# Fitting a helical minibinder to a chemotaxis protein

The starting design is an 87-residue minibinder that lays its first and third helices against the helices of a methyl-accepting chemotaxis protein from Bradyrhizobium.

Target sequence: MGPQVEKSANMAYEAVRKVELSDERMASLAMAADRVDNVVELIVAITRQINLLALNATIEAARAGEFGKGFAIVTQEVKALATQTAQATVEIRPGSNK

Starting design: PSRTVRVSLEQVRFTRRAIDRAARLAPDSAEEVAALRARWERIAARQDAVAESGEDDDEEAMRIQFELHGIFVEILKILGRELRRMQ

Folding the sequences together gives this model.
């Protein structure tokens, strides 16, 4: 095989290899984006549950005195944490940009 | 069953699903998730006892909901770390 034909074959091989690597990277990015979406969805679902529990705990604390005060305080702290986590997720996650 | 007992049952069921999803989404936190699953199993047994008694034990149902909040906090911490890792 002549030198020019051999050089052209090597260039074609390298081009095929670059395409294959690009395809693998795109698949990996799609999987990573899908995982981010799923983590965000779970955080949002948990945040909604914590907000509902905070309301229920406030209602029950009015009946329960000292026990209810402790429960209401912890619930309010958990609600604040869930809200902060959800807001940080929205700022990072590109869902509003999609 | 009373509203309070119904709510605790719904929360127990939701928490199981949340733990299972966290296990899949954060495999590097498998030991923490396993500990949460063990805590959940003990809480679920207490919920089953409330349902089997036929009595509306609202105080126990509220304690169950309180302990589930602890699990929610830990799941949020795990997921927050997972999101930061992906950045």
């Amino acid at each position: 095989m002549g030198p020019q034909v051999e050089k052209s074959a090597n260039m074609a091989y390298e081009a095929v290899r670059k395409v294959e690597l690009s395809d693998e990277r795109m698949a990996s990015l799609a999987m990573a984006a899908d995982r981010v979406d799923n983590v965000v969805e779970l955080i949002v679902a948990i945040t909604r549950q914590i907000n509902l529990l905070a309301l229920n705990a406030t209602i029950e604390a009015a009946r329960a005195g000292e026990f209810g005060k402790g429960f209401a305080i912890v619930t309010q702290e958990v609600k604040a944490l869930a809200t902060q986590t959800a807001q940080a997720t929205v700022e990072i996650r590109p869902g509003s940009n999609k | 069953p009373s509203r309070t007992v119904r709510v605790s049952l719904e929360q127990v069921r939701f928490t199981r699903r949340a733990i299972d999803r966290a296990a899949r989404l954060a495999p590097d936190s498998a030991e923490e998730v396993a500990a949460l699953r063990a805590r959940w199993e003990r809480i679920a047994a207490r919920q089953d006892a409330v349902a089997e008694s036929g009595e509306d034990d609202d105080e126990e149902a509220m304690r169950i909901q309180f302990e589930l909040h602890g699990i929610f906090v830990e799941i949020l911490k795990i997921l927050g770390r997972e999101l930061r890792r992906m950045q």

Binder helix 3 follows a largely nonpolar stripe running from target V39 past I46 and L53 to F71. Helix 1 lies alongside, covering target L42 and Q49. All structures and binding effects here are computed, with nothing measured.

## 1. A22->W/M62->Y

Binder A22 grazes target L42, while M62 rests on target E60 and F71. Is there room for aromatic rings?

Prediction: A large loss, with no reliable placement of the binder. Crowding is plausible, but either change could be responsible.

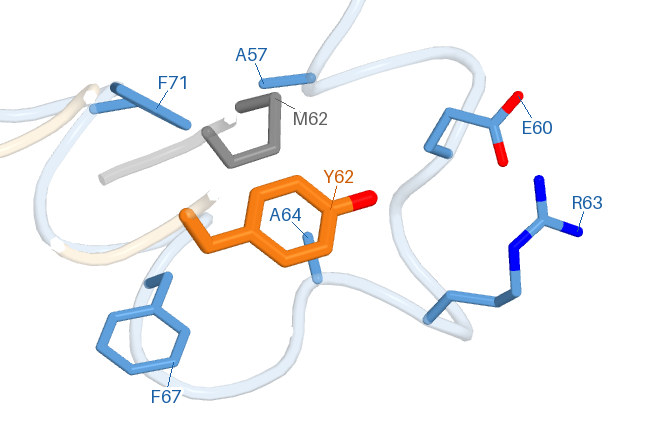
M62->Y near target E60, F67 and F71, with the old side chain gray, the new one orange and target residues blue. Dashes in these pictures mark polar contacts in a single prediction; the description keeps to bonds found in a majority of the models.

## 2. F14->L

On helix 1, F14 covers target A45, I46 and Q49. Can leucine do the same job?

Prediction: The change is computed to be unfavorable. The bound arrangement becomes uncertain, perhaps because leucine lacks the ring's broad packing surface.

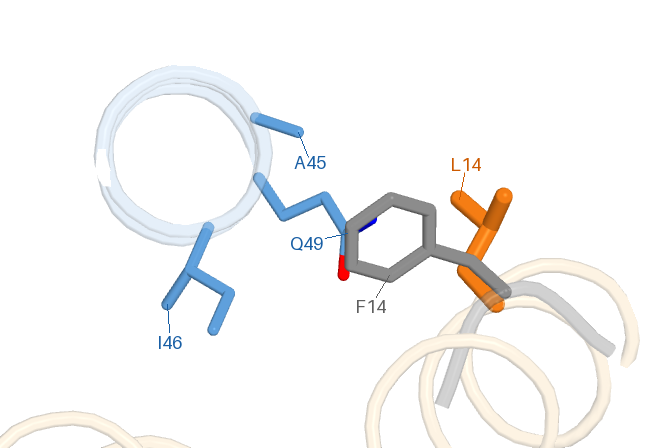
F14->L beside target A45, I46 and Q49.

## 3. L25->S

Binder L25 lies against target N38, V39 and L42. What happens with a small, polar serine?

Prediction: Computed binding is about the same. Serine only brushes target R35 and V39, suggesting that the leucine's packing is dispensable.

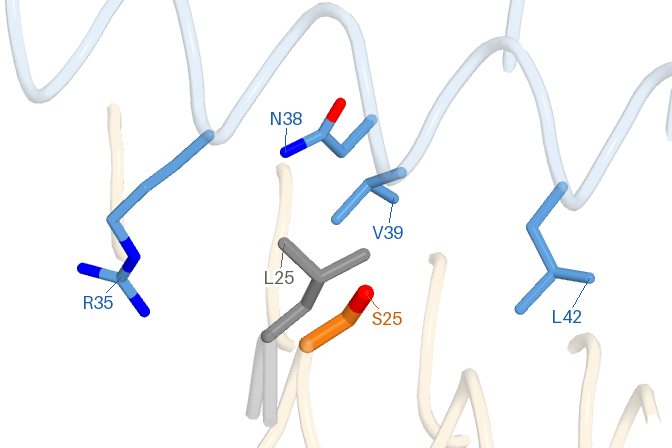
L25->S with target R35, N38, V39 and L42.

## 4. V7->R/H69->L/L76->Y/L83->V

Binder V7 skims target N56, and H69 touches target L53 and F71 while hydrogen-bonding to T75. Binder L76 meets target I43, I46 and A82, and L83 meets target V39 and T89. How does replacing all four turn out?

Prediction: This mutant is predicted to strengthen binding and becomes the working design. R7 reaches target L52, L69 contacts target I50, T75 and V78, and V83 touches target T89 and I92. Y76 adds target I50 and hydrogen bonds to T47. Leucine may suit the greasy surroundings of position 69 better than histidine, though its effect is not isolated.

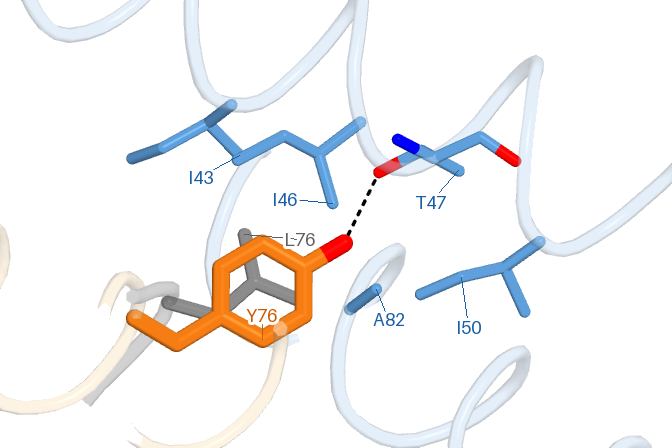
L76->Y among target I43, I46, T47 and I50.

## 5. Y76->Q/L79->Y

Binder Y76 sits among target I43, I46, I50 and A82 and bonds to T47, while L79 contacts target V39, L42 and I43. What if glutamine and tyrosine take their places?

Prediction: The pair is computed to be strongly unfavorable, leaving no dependable bound structure. Burying polar groups in this nonpolar patch may be the cost.

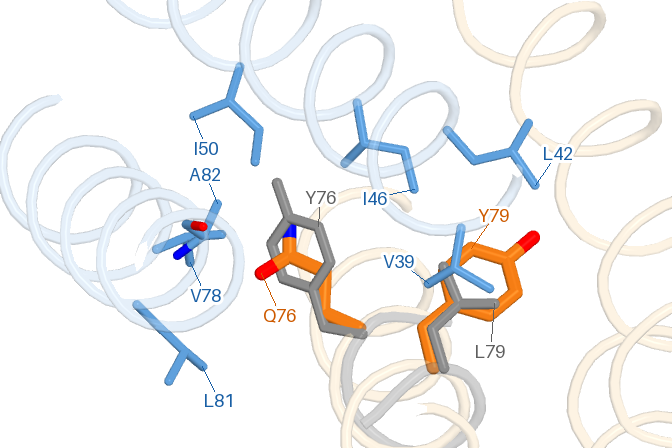
Y76->Q/L79->Y near target V39, L42, I46 and A82.

## 6. L79->F

Does phenylalanine suit the spot where binder L79 meets target V39, L42 and I43?

Prediction: Expected binding hardly moves, so leucine stays. The ring keeps target V39 and L42, though binder L25 loses touch with L42. Some extra nonpolar bulk appears tolerable.

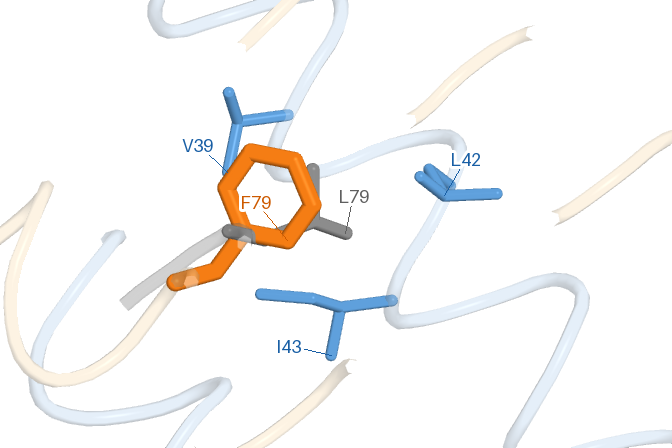
L79->F against target V39, L42 and I43.

## 7. Q11->G

Binder Q11 hydrogen-bonds to target Q49 and leans on L53. What does removing its side chain do?

Prediction: The computed effect is neutral. Glycine scarcely reaches target Q49, so the hydrogen bond may be worth little more than bonding to water.

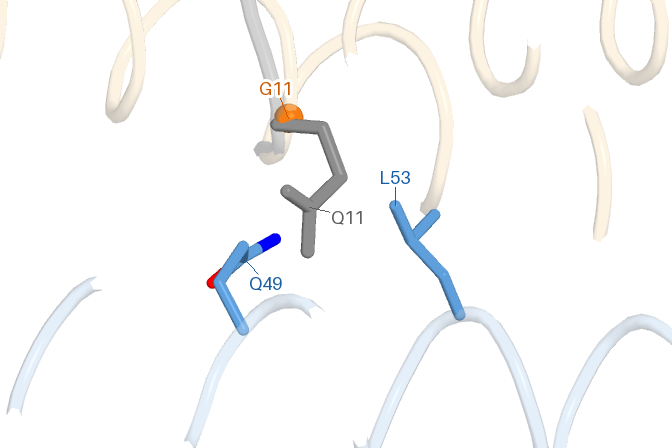
Q11->G beside target Q49 and L53.

## 8. D58->W/Q65->W/F66->I/E82->W

Binder D58 and E82 form salt bridges with target R63 and R35, respectively. Q65 touches target L53, and F66 touches target F71 and V74. How does a greasier helix 3 fare?

Prediction: There is no clear predicted gain or loss, and the working design stands. W58 lies on target R63 and A64, W65 spans target L53 to F71, I66 meets target F67 and F71, and W82 covers target R35, V36 and V39. New packing may merely offset lost interactions, including those of binder M86 with target R35 and V36.

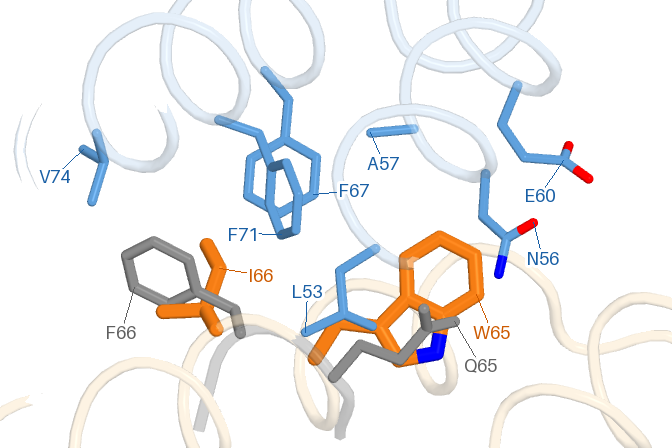
Q65->W/F66->I near target L53, N56, F67 and F71.

## 9. A22->R

Binder A22 makes only glancing contact with target L42. What about a long, charged arginine?

Prediction: Arginine is predicted to weaken binding. It gains no packing, and binder L25 and E82 lose their polar links to target R35, possibly through repulsion between the arginines.

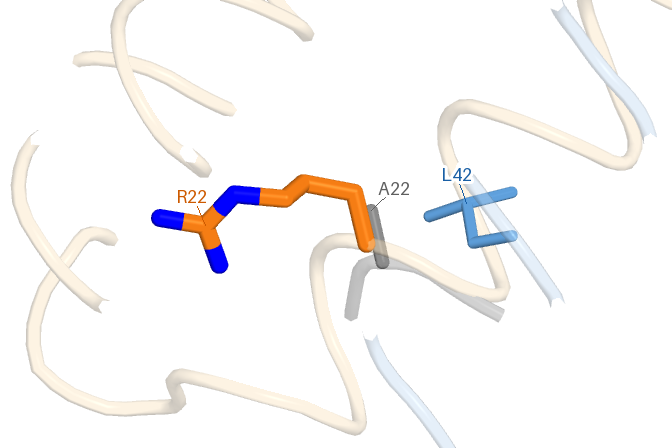
A22->R next to target L42.

## 10. A22->F/L25->E

Binder A22 borders target L42, while L25 touches target N38, V39 and L42 and makes a backbone hydrogen bond with R35. Do a ring and an acid fit here?

Prediction: Together they bring a predicted loss. F22 still only grazes target L42, and E25 keeps its partners except L42. Since serine is tolerated at 25, bulk at 22 is a suspect, although the new charge could also matter.

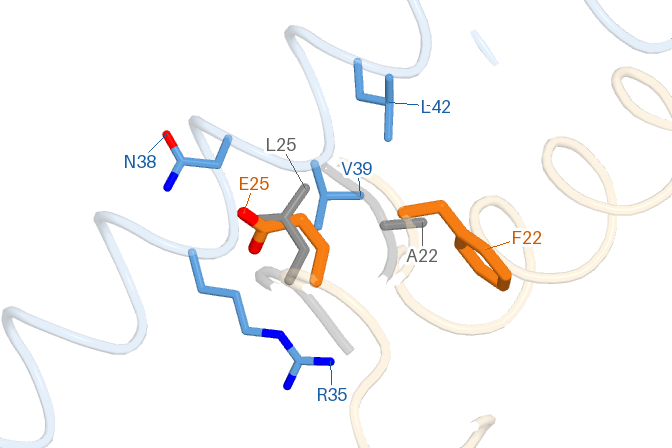
A22->F/L25->E with target R35, N38, V39 and L42.

## 11. F14->I/A18->F/M62->E/Q87->I

Binder F14 covers target A45, I46 and Q49, with A18 also on I46. M62 contacts target E60, F67 and F71, and Q87 contacts target I92. What comes of changing them together?

Prediction: The combination is computed to be unfavorable. F18 takes over the old ring's patch, I14 retains only target Q49, and I87 shifts to target A88. E62 puts a negative charge beside target E60, a likely contributor.

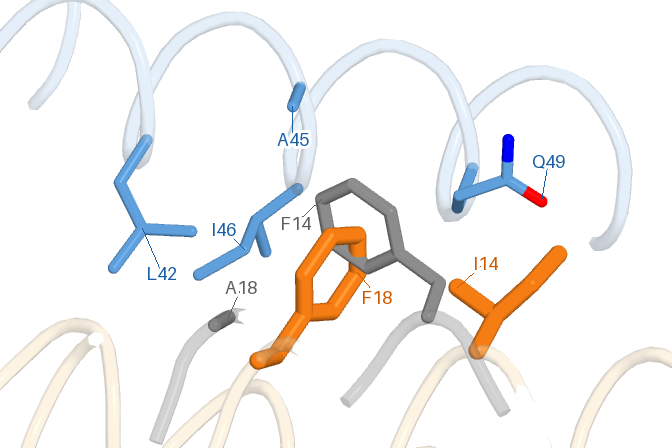
F14->I/A18->F over target L42, A45, I46 and Q49.

## 12. A18->V

Binder A18 rests on target I46. Does a slightly larger side chain matter?

Prediction: Modelled binding stays level, and alanine remains. Valine adds target L42 while binder F72 loses target Q49, perhaps an even trade.

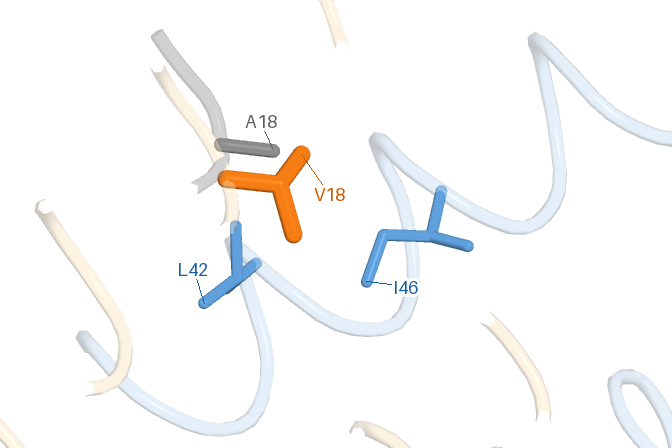
A18->V beside target L42 and I46.

## 13. R7->P/I75->H

Binder R7 lies on target L52, and I75 on target I46. How do proline and histidine compare?

Prediction: They are predicted to weaken binding greatly. H75 still meets target I46, but P7 has no lasting contact, and helix 1 loses hydrogen bonds to target E60 and Q49. Proline may distort that helix, and histidine may be too polar for its neighbor.

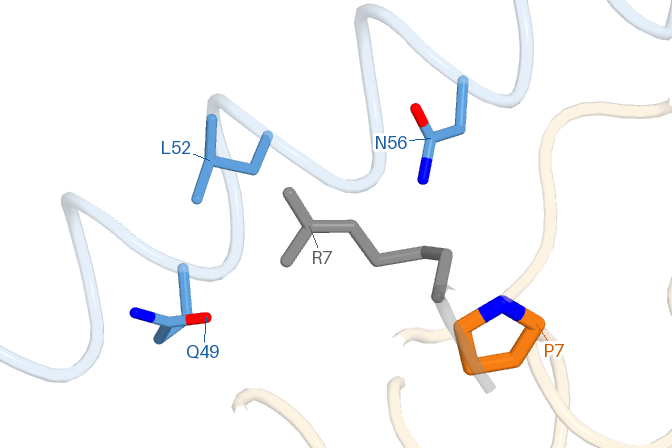
R7->P near target Q49, L52 and N56.

## 14. R7->V/V73->R

Binder R7 touches target L52, and V73 touches target V78. What if the two swap residue types?

Prediction: A predicted gain makes this the working design. V7 only skims target L53 and N56, while R73 keeps target V78 and forms a salt bridge with E77. That pairing may help, but the two changes are not tested separately.

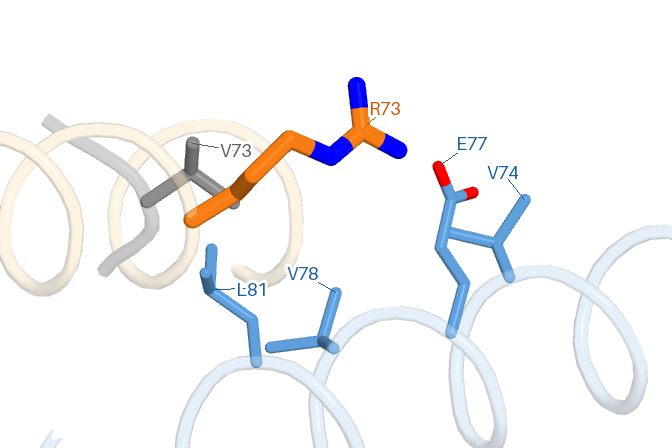
V73->R with target V74, E77, V78 and L81.

## 15. R3->K/E82->I

Binder R3 brushes target N56 and I59, and E82 pairs with target R35. How much do these contacts matter?

Prediction: Computed binding is essentially unchanged, and neither change is kept. K3 finds no stable partner, while I82 settles on target V39. The salt bridge seems replaceable.

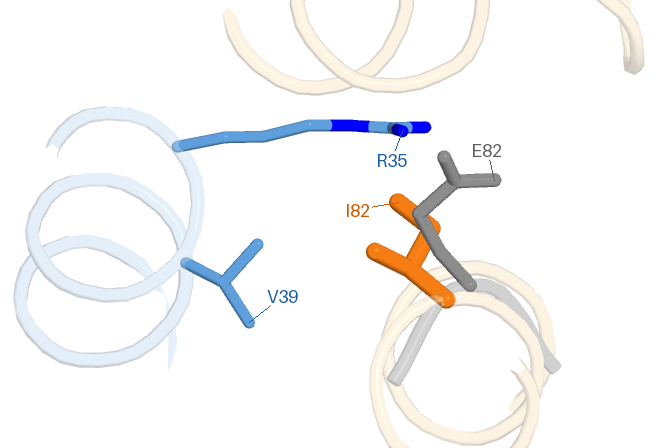
E82->I near target R35 and V39.

## 16. Y76->L

Binder Y76 now contacts target I43, I46, I50, V78, L81 and A82 and hydrogen-bonds to T47. What does returning to leucine do?

Prediction: Leucine is computed to be favorable and joins the working design. It keeps target I43, I46, L81 and A82, while binder F72 gains target L53. A compact side chain may let the helix seat better, outweighing the hydrogen bonds. Mutant 4 may therefore have gained despite its tyrosine.

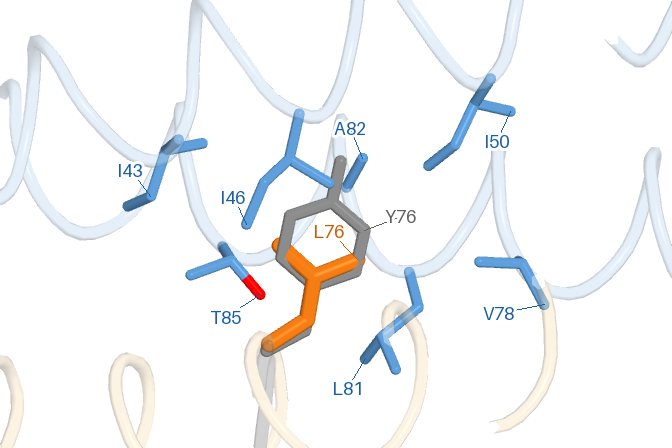
Y76->L among target I43, I46, L81 and A82.

## 17. M62->Q/F72->M/I75->F/L76->Q

Binder M62 touches target N56, E60 and F71, while F72, I75 and L76 surround target I46. Can this cluster be rebuilt?

Prediction: The predicted loss is large. M72 and F75 still reach target I46, but Q62 contacts only target F67, and Q76 only target A82. Lost nonpolar packing at 76 is a plausible cause, echoing mutant 5, though neither mutant isolates it.

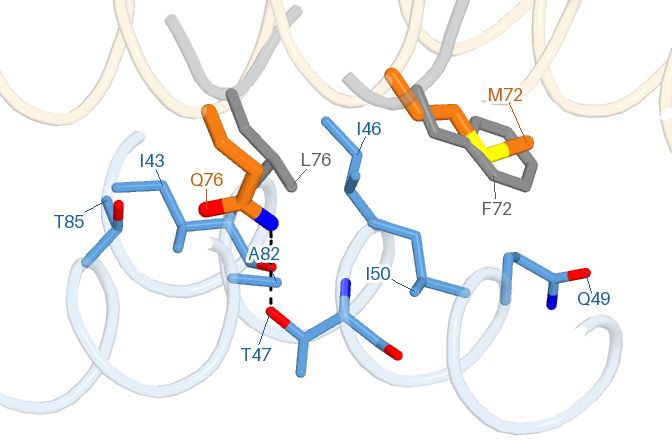
F72->M/L76->Q near target I43, I46, Q49 and A82.

## 18. Q65->H/F66->I/F72->L/E82->K

Binder Q65 bonds to target N56, F66 contacts target F67, F71 and V74, F72 spans target I46, Q49 and L53, and E82 pairs with target R35. What follows from reshaping three and reversing the last one's charge?

Prediction: This mutant is predicted to weaken binding sharply. H65 retains only target F71, I66 loses target V74, L72 keeps only target I46, and K82 just grazes target V39. Thinner packing and a positive charge near target R35 may both contribute.

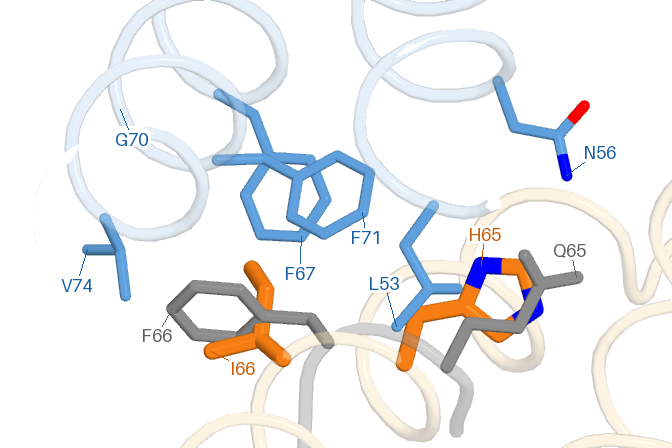
Q65->H/F66->I around target N56, F67, F71 and V74.

## The final design and what the target wants

Mutant 16 is the best overall, with a large predicted gain over the start. It carries H69->L/V73->R/L83->V, positions 7 and 76 having returned to their original residues.

Final design: PSRTVRVSLEQVRFTRRAIDRAARLAPDSAEEVAALRARWERIAARQDAVAESGEDDDEEAMRIQFELLGIFREILKILGREVRRMQ

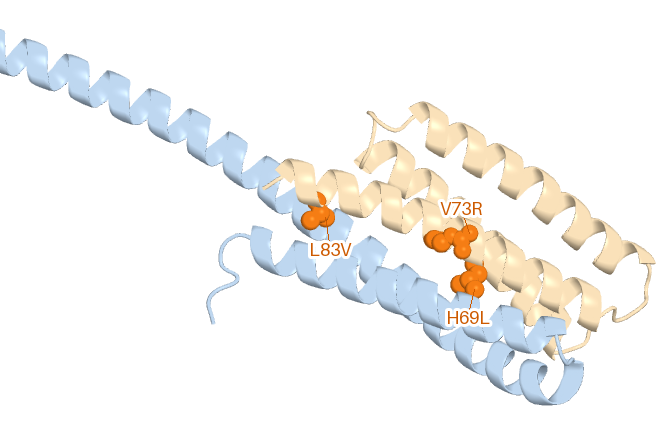
The final complex, with the target pale blue, the binder pale orange and side chains that differ from the start as orange spheres.

The predictions favor a continuous nonpolar face on binder helix 3. M62 and F66 cover target F71, L69 lies over target T75 and V78, F72, I75 and L76 enclose target I46, and L79 and V83 extend the face toward target V39 and I92. Single changes give the clearest preferences: leucine over tyrosine at 76 and, on helix 1, phenylalanine over leucine at 14. Support for L69, V83 and an arginine at 73 comes only from combinations, and that arginine's salt bridge to target E77 is absent from the final model.

Binder positions 11, 18, 25 and 82 appear more forgiving. The predictions disfavor arginine at 22 and, less certainly, other bulky residues there, glutamine at 76, proline within helix 1, and like charges beside target E60 or R35.